The target is a lysozyme from Pseudomonadota, possibly a single domain of the protein: MGVGHTGSDVRKGQTITREQSQALLSADLARFEGAVNRLGGKMTQGQFDALVSFAFNLGIGALAKSTLLKKHQAGDYAGAAKEFARWNKAGGKVLAGLVKRRAAEAALYQA

The starting binder is a nanobody (VHH): QVQLVESGGGLVQPGGSLRLSCAASGFRLLFLESTWVRQAPGKGPEWIADIELTIAENRDDSTKGRFTISRDNAKNTLYLQMTSLKPEDTALYYCTAWPPPGFGRRRSILYRGPGTQVTVSS

The site is largely helical. In the starting model, the binder's CDR1 meets target Leu29, Asp49, Val52 and Leu108, its CDR2 meets target Lys100, Arg101 and Ala104, and its CDR3 covers target Phe56 and the stretch from Ser21 to Asp28. Numbering is sequential along each chain and follows no antibody scheme. All structures and effects on binding described here are computed, not measured. Each mutant is made from and compared with the baseline, meaning the best design up to that point.

## Mutant 1: Phe31Lys

Lysine in place of binder Phe31 is predicted to be strongly destabilizing for binding. The CDR1 phenylalanine rests against target Leu29, Asp49 and Val52, whereas the mutant cannot be placed reliably on the target. Although lysine could in principle pair with Asp49, the leucine and valine probably make this a site for a nonpolar ring. Phe31 stays.

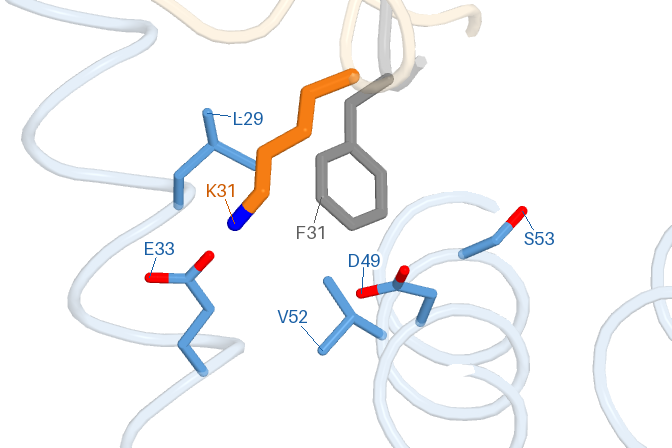
Lysine (orange) in place of binder Phe31 (gray), overlaid on the baseline pose, with target Leu29, Glu33, Asp49, Val52 and Ser53 (blue). Throughout, dashed lines are the polar contacts of just the one model drawn; some don't hold up in repeat predictions, and the text doesn't count them.

## Mutant 2: Asp50Ser

Serine in place of binder Asp50 leaves predicted affinity essentially as it is. Neither residue makes a persistent target contact from this CDR2 position. The binder shifts, losing the salt bridge from its Glu57 to target Lys100 and the packing of its Phe103 on target Asp28, at no evident net cost. The mutation is not kept.

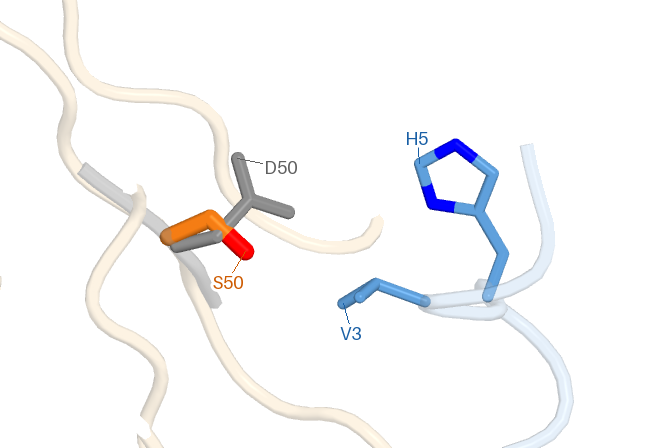
Serine in place of binder Asp50, with target Val3 and His5.

## Mutant 3: Asp50Tyr

The modeled complex suggests that tyrosine in place of binder Asp50 does not appreciably change binding. Unlike aspartate, the larger ring reaches target Gly2 and His5, and in the shifted pose binder Phe27 settles against target Leu25 and Leu29. Added contacts thus need not improve a design, and the baseline is unchanged.

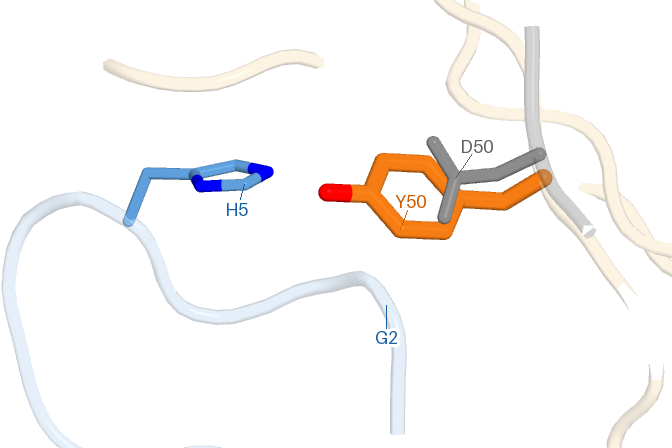
Tyrosine in place of binder Asp50, with target Gly2 and His5.

## Mutant 4: Ile55Leu

With leucine in place of binder Ile55, predicted binding is weaker than for the baseline. The CDR2 isoleucine lies against target Lys100 and Ala104, and the mutant yields no dependable pose. The two side chains match in size and are both hydrophobic, so the position of the branch may matter, though no mutant contacts are available to confirm this. Ile55 is retained.

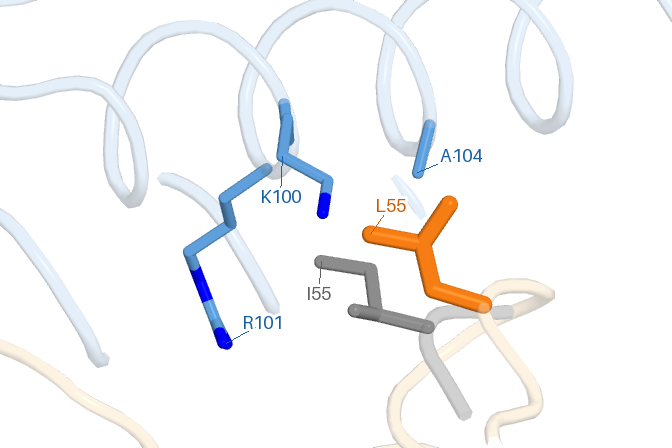
Leucine in place of binder Ile55, with target Lys100, Arg101 and Ala104.

## Mutant 5: Arg105Leu

Leucine in place of binder Arg105 is computed to be neutral for binding. The pose moves, but neither side chain engages the target consistently, which may be why this CDR3 position tolerates losing its charge. The baseline stands.

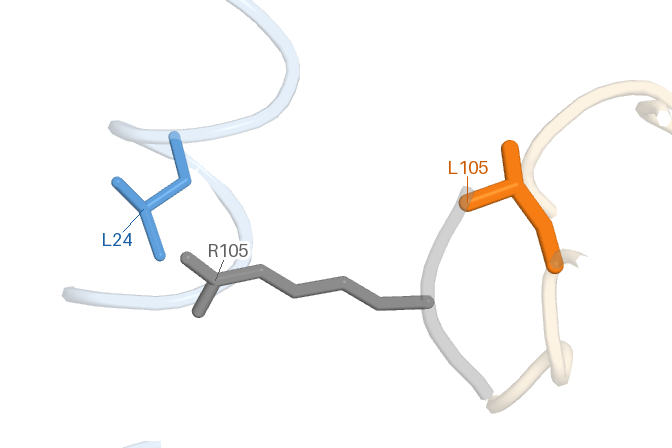
Leucine in place of binder Arg105, with target Leu24.

## Mutant 6: Phe31Gln and Leu32Ile

Glutamine in place of binder Phe31, together with isoleucine in place of Leu32, weakens predicted affinity. In the baseline, Phe31 sits on target Leu29, Asp49 and Val52, while Leu32 only grazes target Leu25. The mutant's placement is uncertain. Exchanging the ring for a polar amide is a plausible cause, but the two mutations cannot be separated here, and neither is kept.

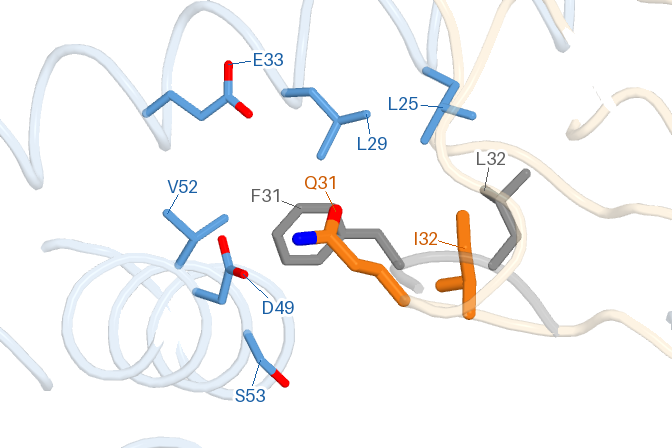
Glutamine and isoleucine in place of binder Phe31 and Leu32, overlaid on the baseline pose, with target Leu25, Leu29, Glu33, Asp49, Val52 and Ser53.

## Mutant 7: Phe31Gln and Glu57Gly

Modeling suggests that glutamine in place of binder Phe31, combined with glycine in place of Glu57, greatly loosens binding. The pair removes both the aromatic packing in CDR1 and a CDR2 salt bridge to target Lys100, and no reliable pose emerges. Disturbing two loops at once may explain the size of the loss, although each mutation's share is unknown. Both are discarded.

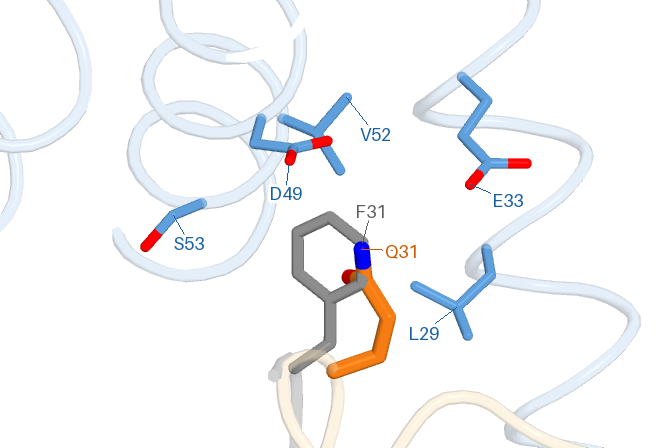
Glutamine in place of binder Phe31, overlaid on the baseline pose, with target Leu29, Glu33, Asp49, Val52 and Ser53.

## Mutant 8: Phe31Asn

With asparagine in place of binder Phe31, binding is expected to be far weaker than for the baseline. The model finds no trustworthy arrangement for the complex. A short, polar side chain presumably cannot cover target Leu29 and Val52 as the ring does, and because asparagine is neutral, a large loss here does not require a charge. The starting design remains the baseline.

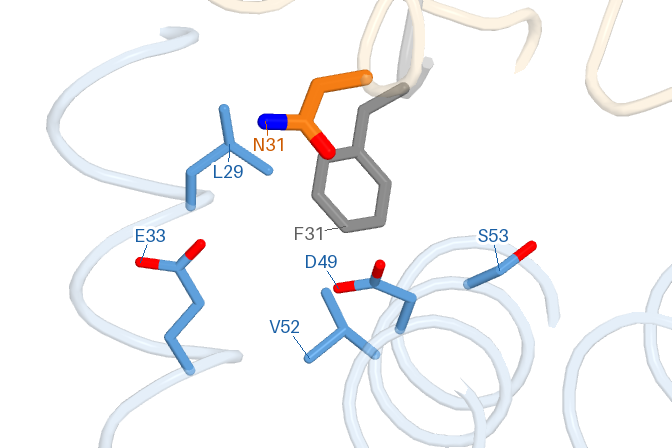
Asparagine in place of binder Phe31, overlaid on the baseline pose, with target Leu29, Glu33, Asp49, Val52 and Ser53.

## Mutant 9: Gly104Gln

Glutamine in place of binder Gly104 is predicted to be stabilizing for binding. The CDR3 glycine has no lasting target contact, whereas glutamine forms a hydrogen bond with target Ser21 in a shifted pose. An amide suits a serine hydroxyl, and the bond may account for the gain, although replacing glycine could also stiffen the loop. This mutant becomes the baseline.

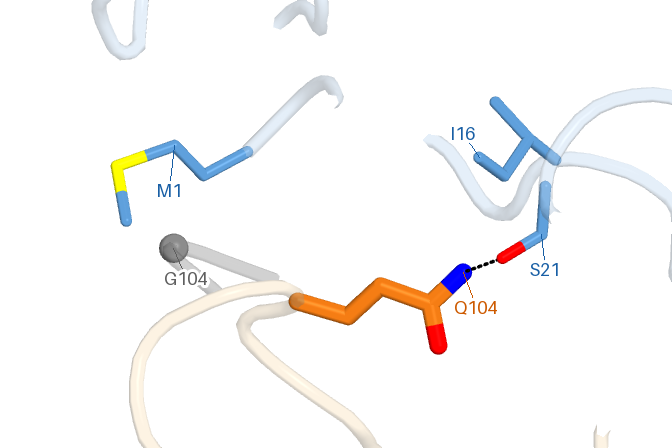
Glutamine in place of binder Gly104, with the previous binder overlaid on the new pose, beside target Met1, Ile16 and Ser21.

## Mutant 10: Phe103Tyr

Tyrosine in place of binder Phe103 improves predicted affinity. In the current baseline, the phenylalanine lies on target Leu25 and Phe56. As the pose adjusts, tyrosine keeps both contacts, packs against target Asp28, and forms hydrogen bonds with Asp28 and the backbone of target Leu24 and Leu25. The hydroxyl appears to satisfy polar groups bordering a hydrophobic patch without sacrificing the ring's packing. Tyr103 joins Gln104 in the baseline.

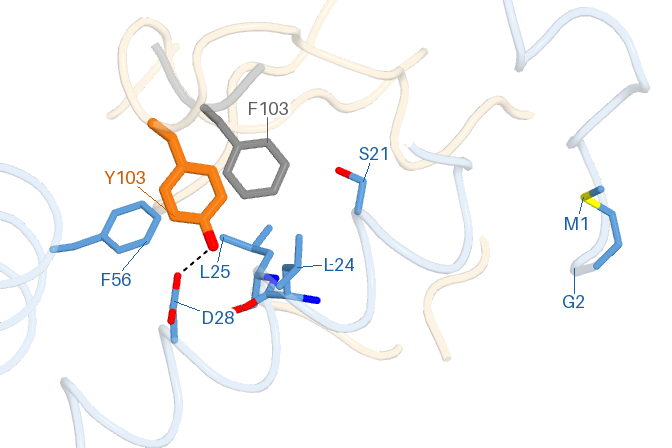
Tyrosine in place of binder Phe103, with target Met1, Gly2, Ser21, Leu24, Leu25, Asp28 and Phe56.

## Mutant 11: Arg106Gly

The modeled complex suggests that glycine in place of binder Arg106 makes little difference to binding. Arginine leans on target Gln14 and Thr15, while glycine, in an altered pose, only brushes target Ile16 and Ser21. The arginine's packing therefore seems dispensable, but removing it brings no benefit and Arg106 stays.

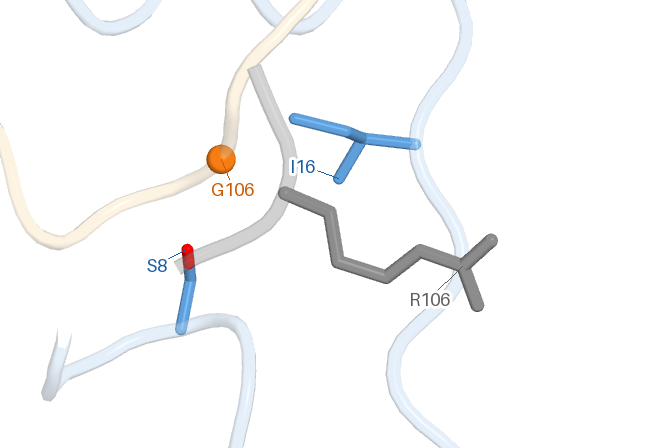
Glycine in place of binder Arg106, with the previous binder overlaid on the new pose, beside target Ser8 and Ile16.

## Mutant 12: Phe31Tyr

With tyrosine in place of binder Phe31, computed binding is weaker than for the baseline. Phenylalanine here contacts target Leu29, Asp49, Val52 and Ser53. Tyrosine keeps Leu29 and Val52 but exchanges the remaining packing for a hydrogen bond to Asp49. The binder also moves: its Leu53 meets target Glu105, its Pro101 backbone bonds to target Asn57, and its Tyr103 loses the bond to the backbone of target Leu24. The hydroxyl may cost more to accommodate and strip of water than its bond returns. Phe31 is retained.

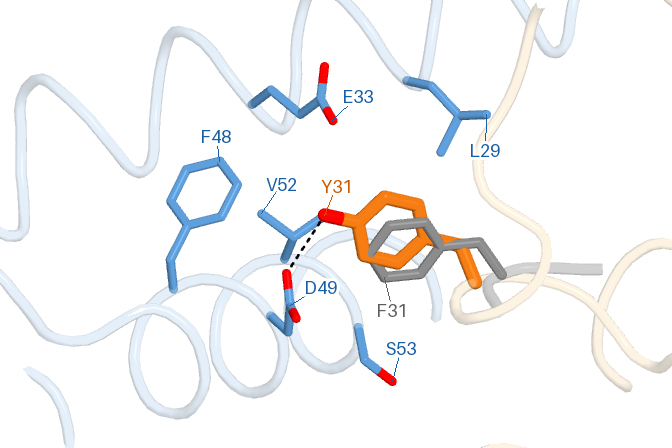
Tyrosine in place of binder Phe31, with target Leu29, Glu33, Phe48, Asp49, Val52 and Ser53.

## Mutant 13: Ser108Arg

Arginine in place of binder Ser108 is predicted to be neutral for binding. Serine skims target Ile16, Thr17 and Ser21. Arginine hydrogen-bonds to the Ile16 backbone and lies along target Thr17, Arg18 and Ser21, while binder Leu32 gains packing on target Leu25. However, the new positive charge sits close to target Arg18, and repulsion may cancel these gains. The mutation is not carried forward.

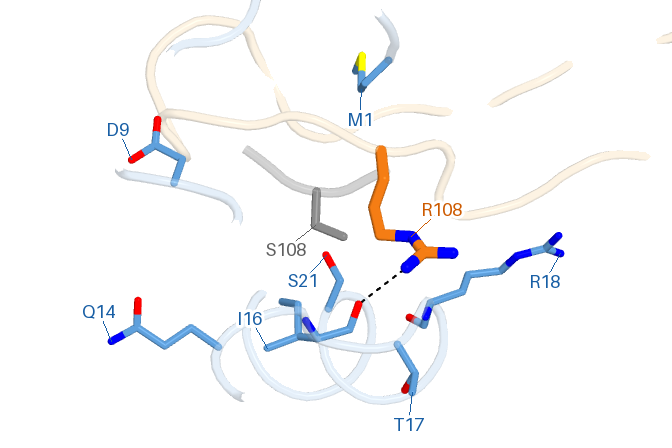
Arginine in place of binder Ser108, with target Met1, Asp9, Gln14, Ile16, Thr17, Arg18 and Ser21.

## Mutant 14: Phe27Leu and Ile109Pro

Leucine in place of binder Phe27, together with proline in place of Ile109, improves predicted affinity. Position 27 loses a marginal contact with target Ser26, and position 109 trades packing on target Asp9 for a light touch on target Arg18, so the direct contacts do not explain the gain. In the shifted pose, however, binder Leu32, Gln104 and Arg106 gain packing on target Leu25, Ser21 and Arg18, respectively. The benefit may come from reseating the loops, and neither mutation can be credited alone. Both enter the baseline.

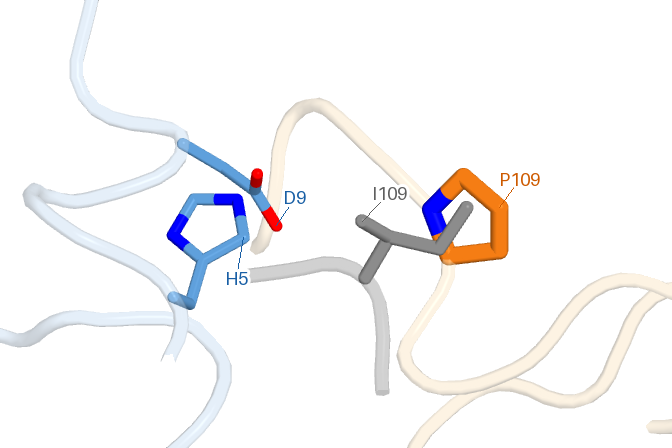
Proline in place of binder Ile109, with target His5 and Asp9.

## Mutant 15: Arg28Tyr

The modeled complex suggests that tyrosine in place of binder Arg28 greatly loosens binding. The CDR1 arginine forms a salt bridge with target Asp49, whereas tyrosine offers only a hydrogen bond, which implies that the charge pairing matters. Elsewhere, target Arg18 gains a hydrogen bond with the backbone of binder Pro109 but also lies close to the like charge of binder Arg106, possibly adding to the penalty. Arg28 stays.

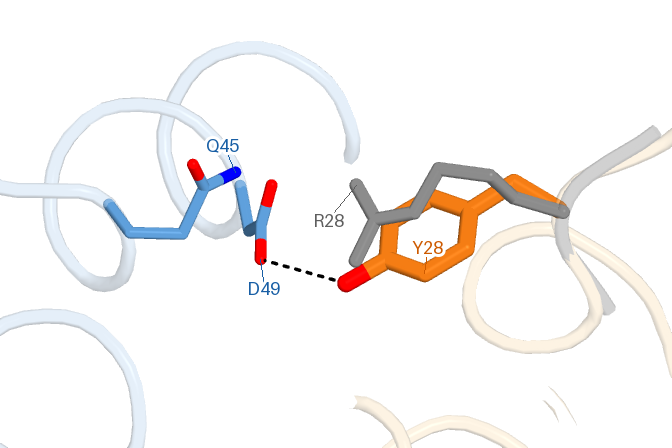
Tyrosine in place of binder Arg28, with target Gln45 and Asp49.

## Mutant 16: Gln104His

With histidine in place of binder Gln104, predicted binding is about the same as for the baseline. Both side chains pack against target Ser21 and hydrogen-bond to it, although binder Arg106 loses its own contact with that serine. Either polar group seems able to fill the role, and Gln104 is kept.

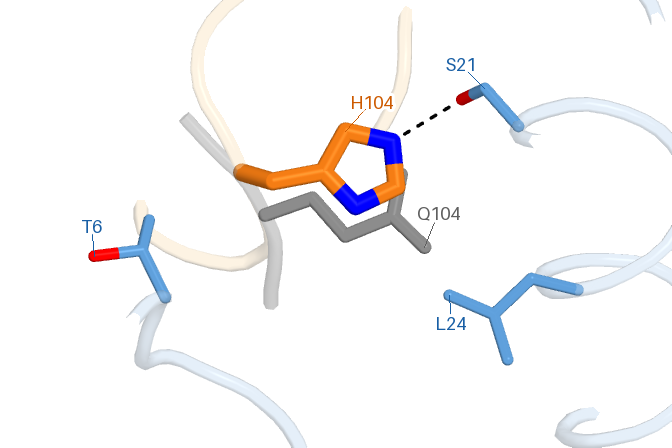
Histidine in place of binder Gln104, with target Thr6, Ser21 and Leu24.

## Mutant 17: Arg107Gln

Glutamine in place of binder Arg107 is computed to be neutral for binding. Arginine scarcely reaches target Arg11 and glutamine holds no regular contact, consistent with a position at the edge of the interface. The baseline is unchanged.

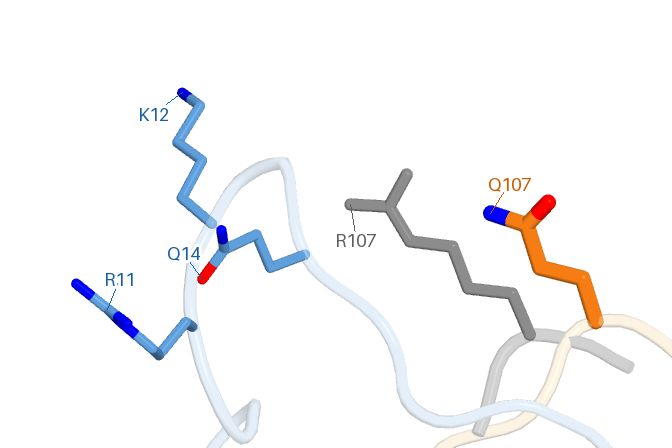
Glutamine in place of binder Arg107, with target Arg11, Lys12 and Gln14.

## Final design and preferences of the site

The best design overall is mutant 14: QVQLVESGGGLVQPGGSLRLSCAASGLRLLFLESTWVRQAPGKGPEWIADIELTIAENRDDSTKGRFTISRDNAKNTLYLQMTSLKPEDTALYYCTAWPPPGYQRRRSPLYRGPGTQVTVSS

It carries leucine in place of Phe27, tyrosine in place of Phe103, glutamine in place of Gly104 and proline in place of Ile109. Its predicted binding is far better than that of the starting nanobody, and its interface is modeled with moderate confidence.

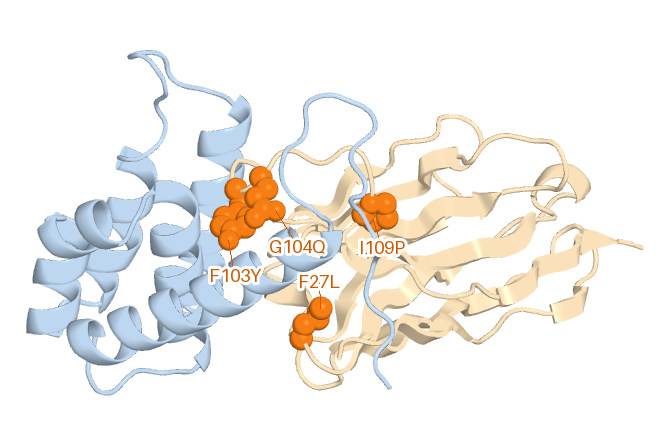
The whole final complex, with the target in pale blue, the binder in pale orange and the side chains that differ from the start as orange spheres.

In CDR1, the predictions favor a positively charged arginine at position 28, paired with target Asp49, and a nonpolar phenylalanine at 31, against target Leu29 and Val52. In CDR2, they favor isoleucine over leucine at 55, against target Lys100 and Ala104. Binder Glu52 and Glu57 pair with target Arg101 and Lys100, respectively, though neither is mutated on its own.

In CDR3, the predictions favor side chains that both pack and hydrogen-bond: tyrosine at 103, facing target Leu25, Asp28 and Phe56, and glutamine or histidine at 104, facing target Ser21. Binder Leu27 and Pro109 are supported only as a pair. Binder Leu30, Leu53, Thr54, Pro100, Leu110 and Tyr111 also line the interface, but their preferences are untested.

The changes to avoid, on these predictions, are charged or polar residues at binder position 31, even tyrosine, and trading the salt bridge at 28 for a neutral hydrogen bond. The mutations tried at binder positions 50 and 105 to 108 make little predicted difference, even when they add contacts.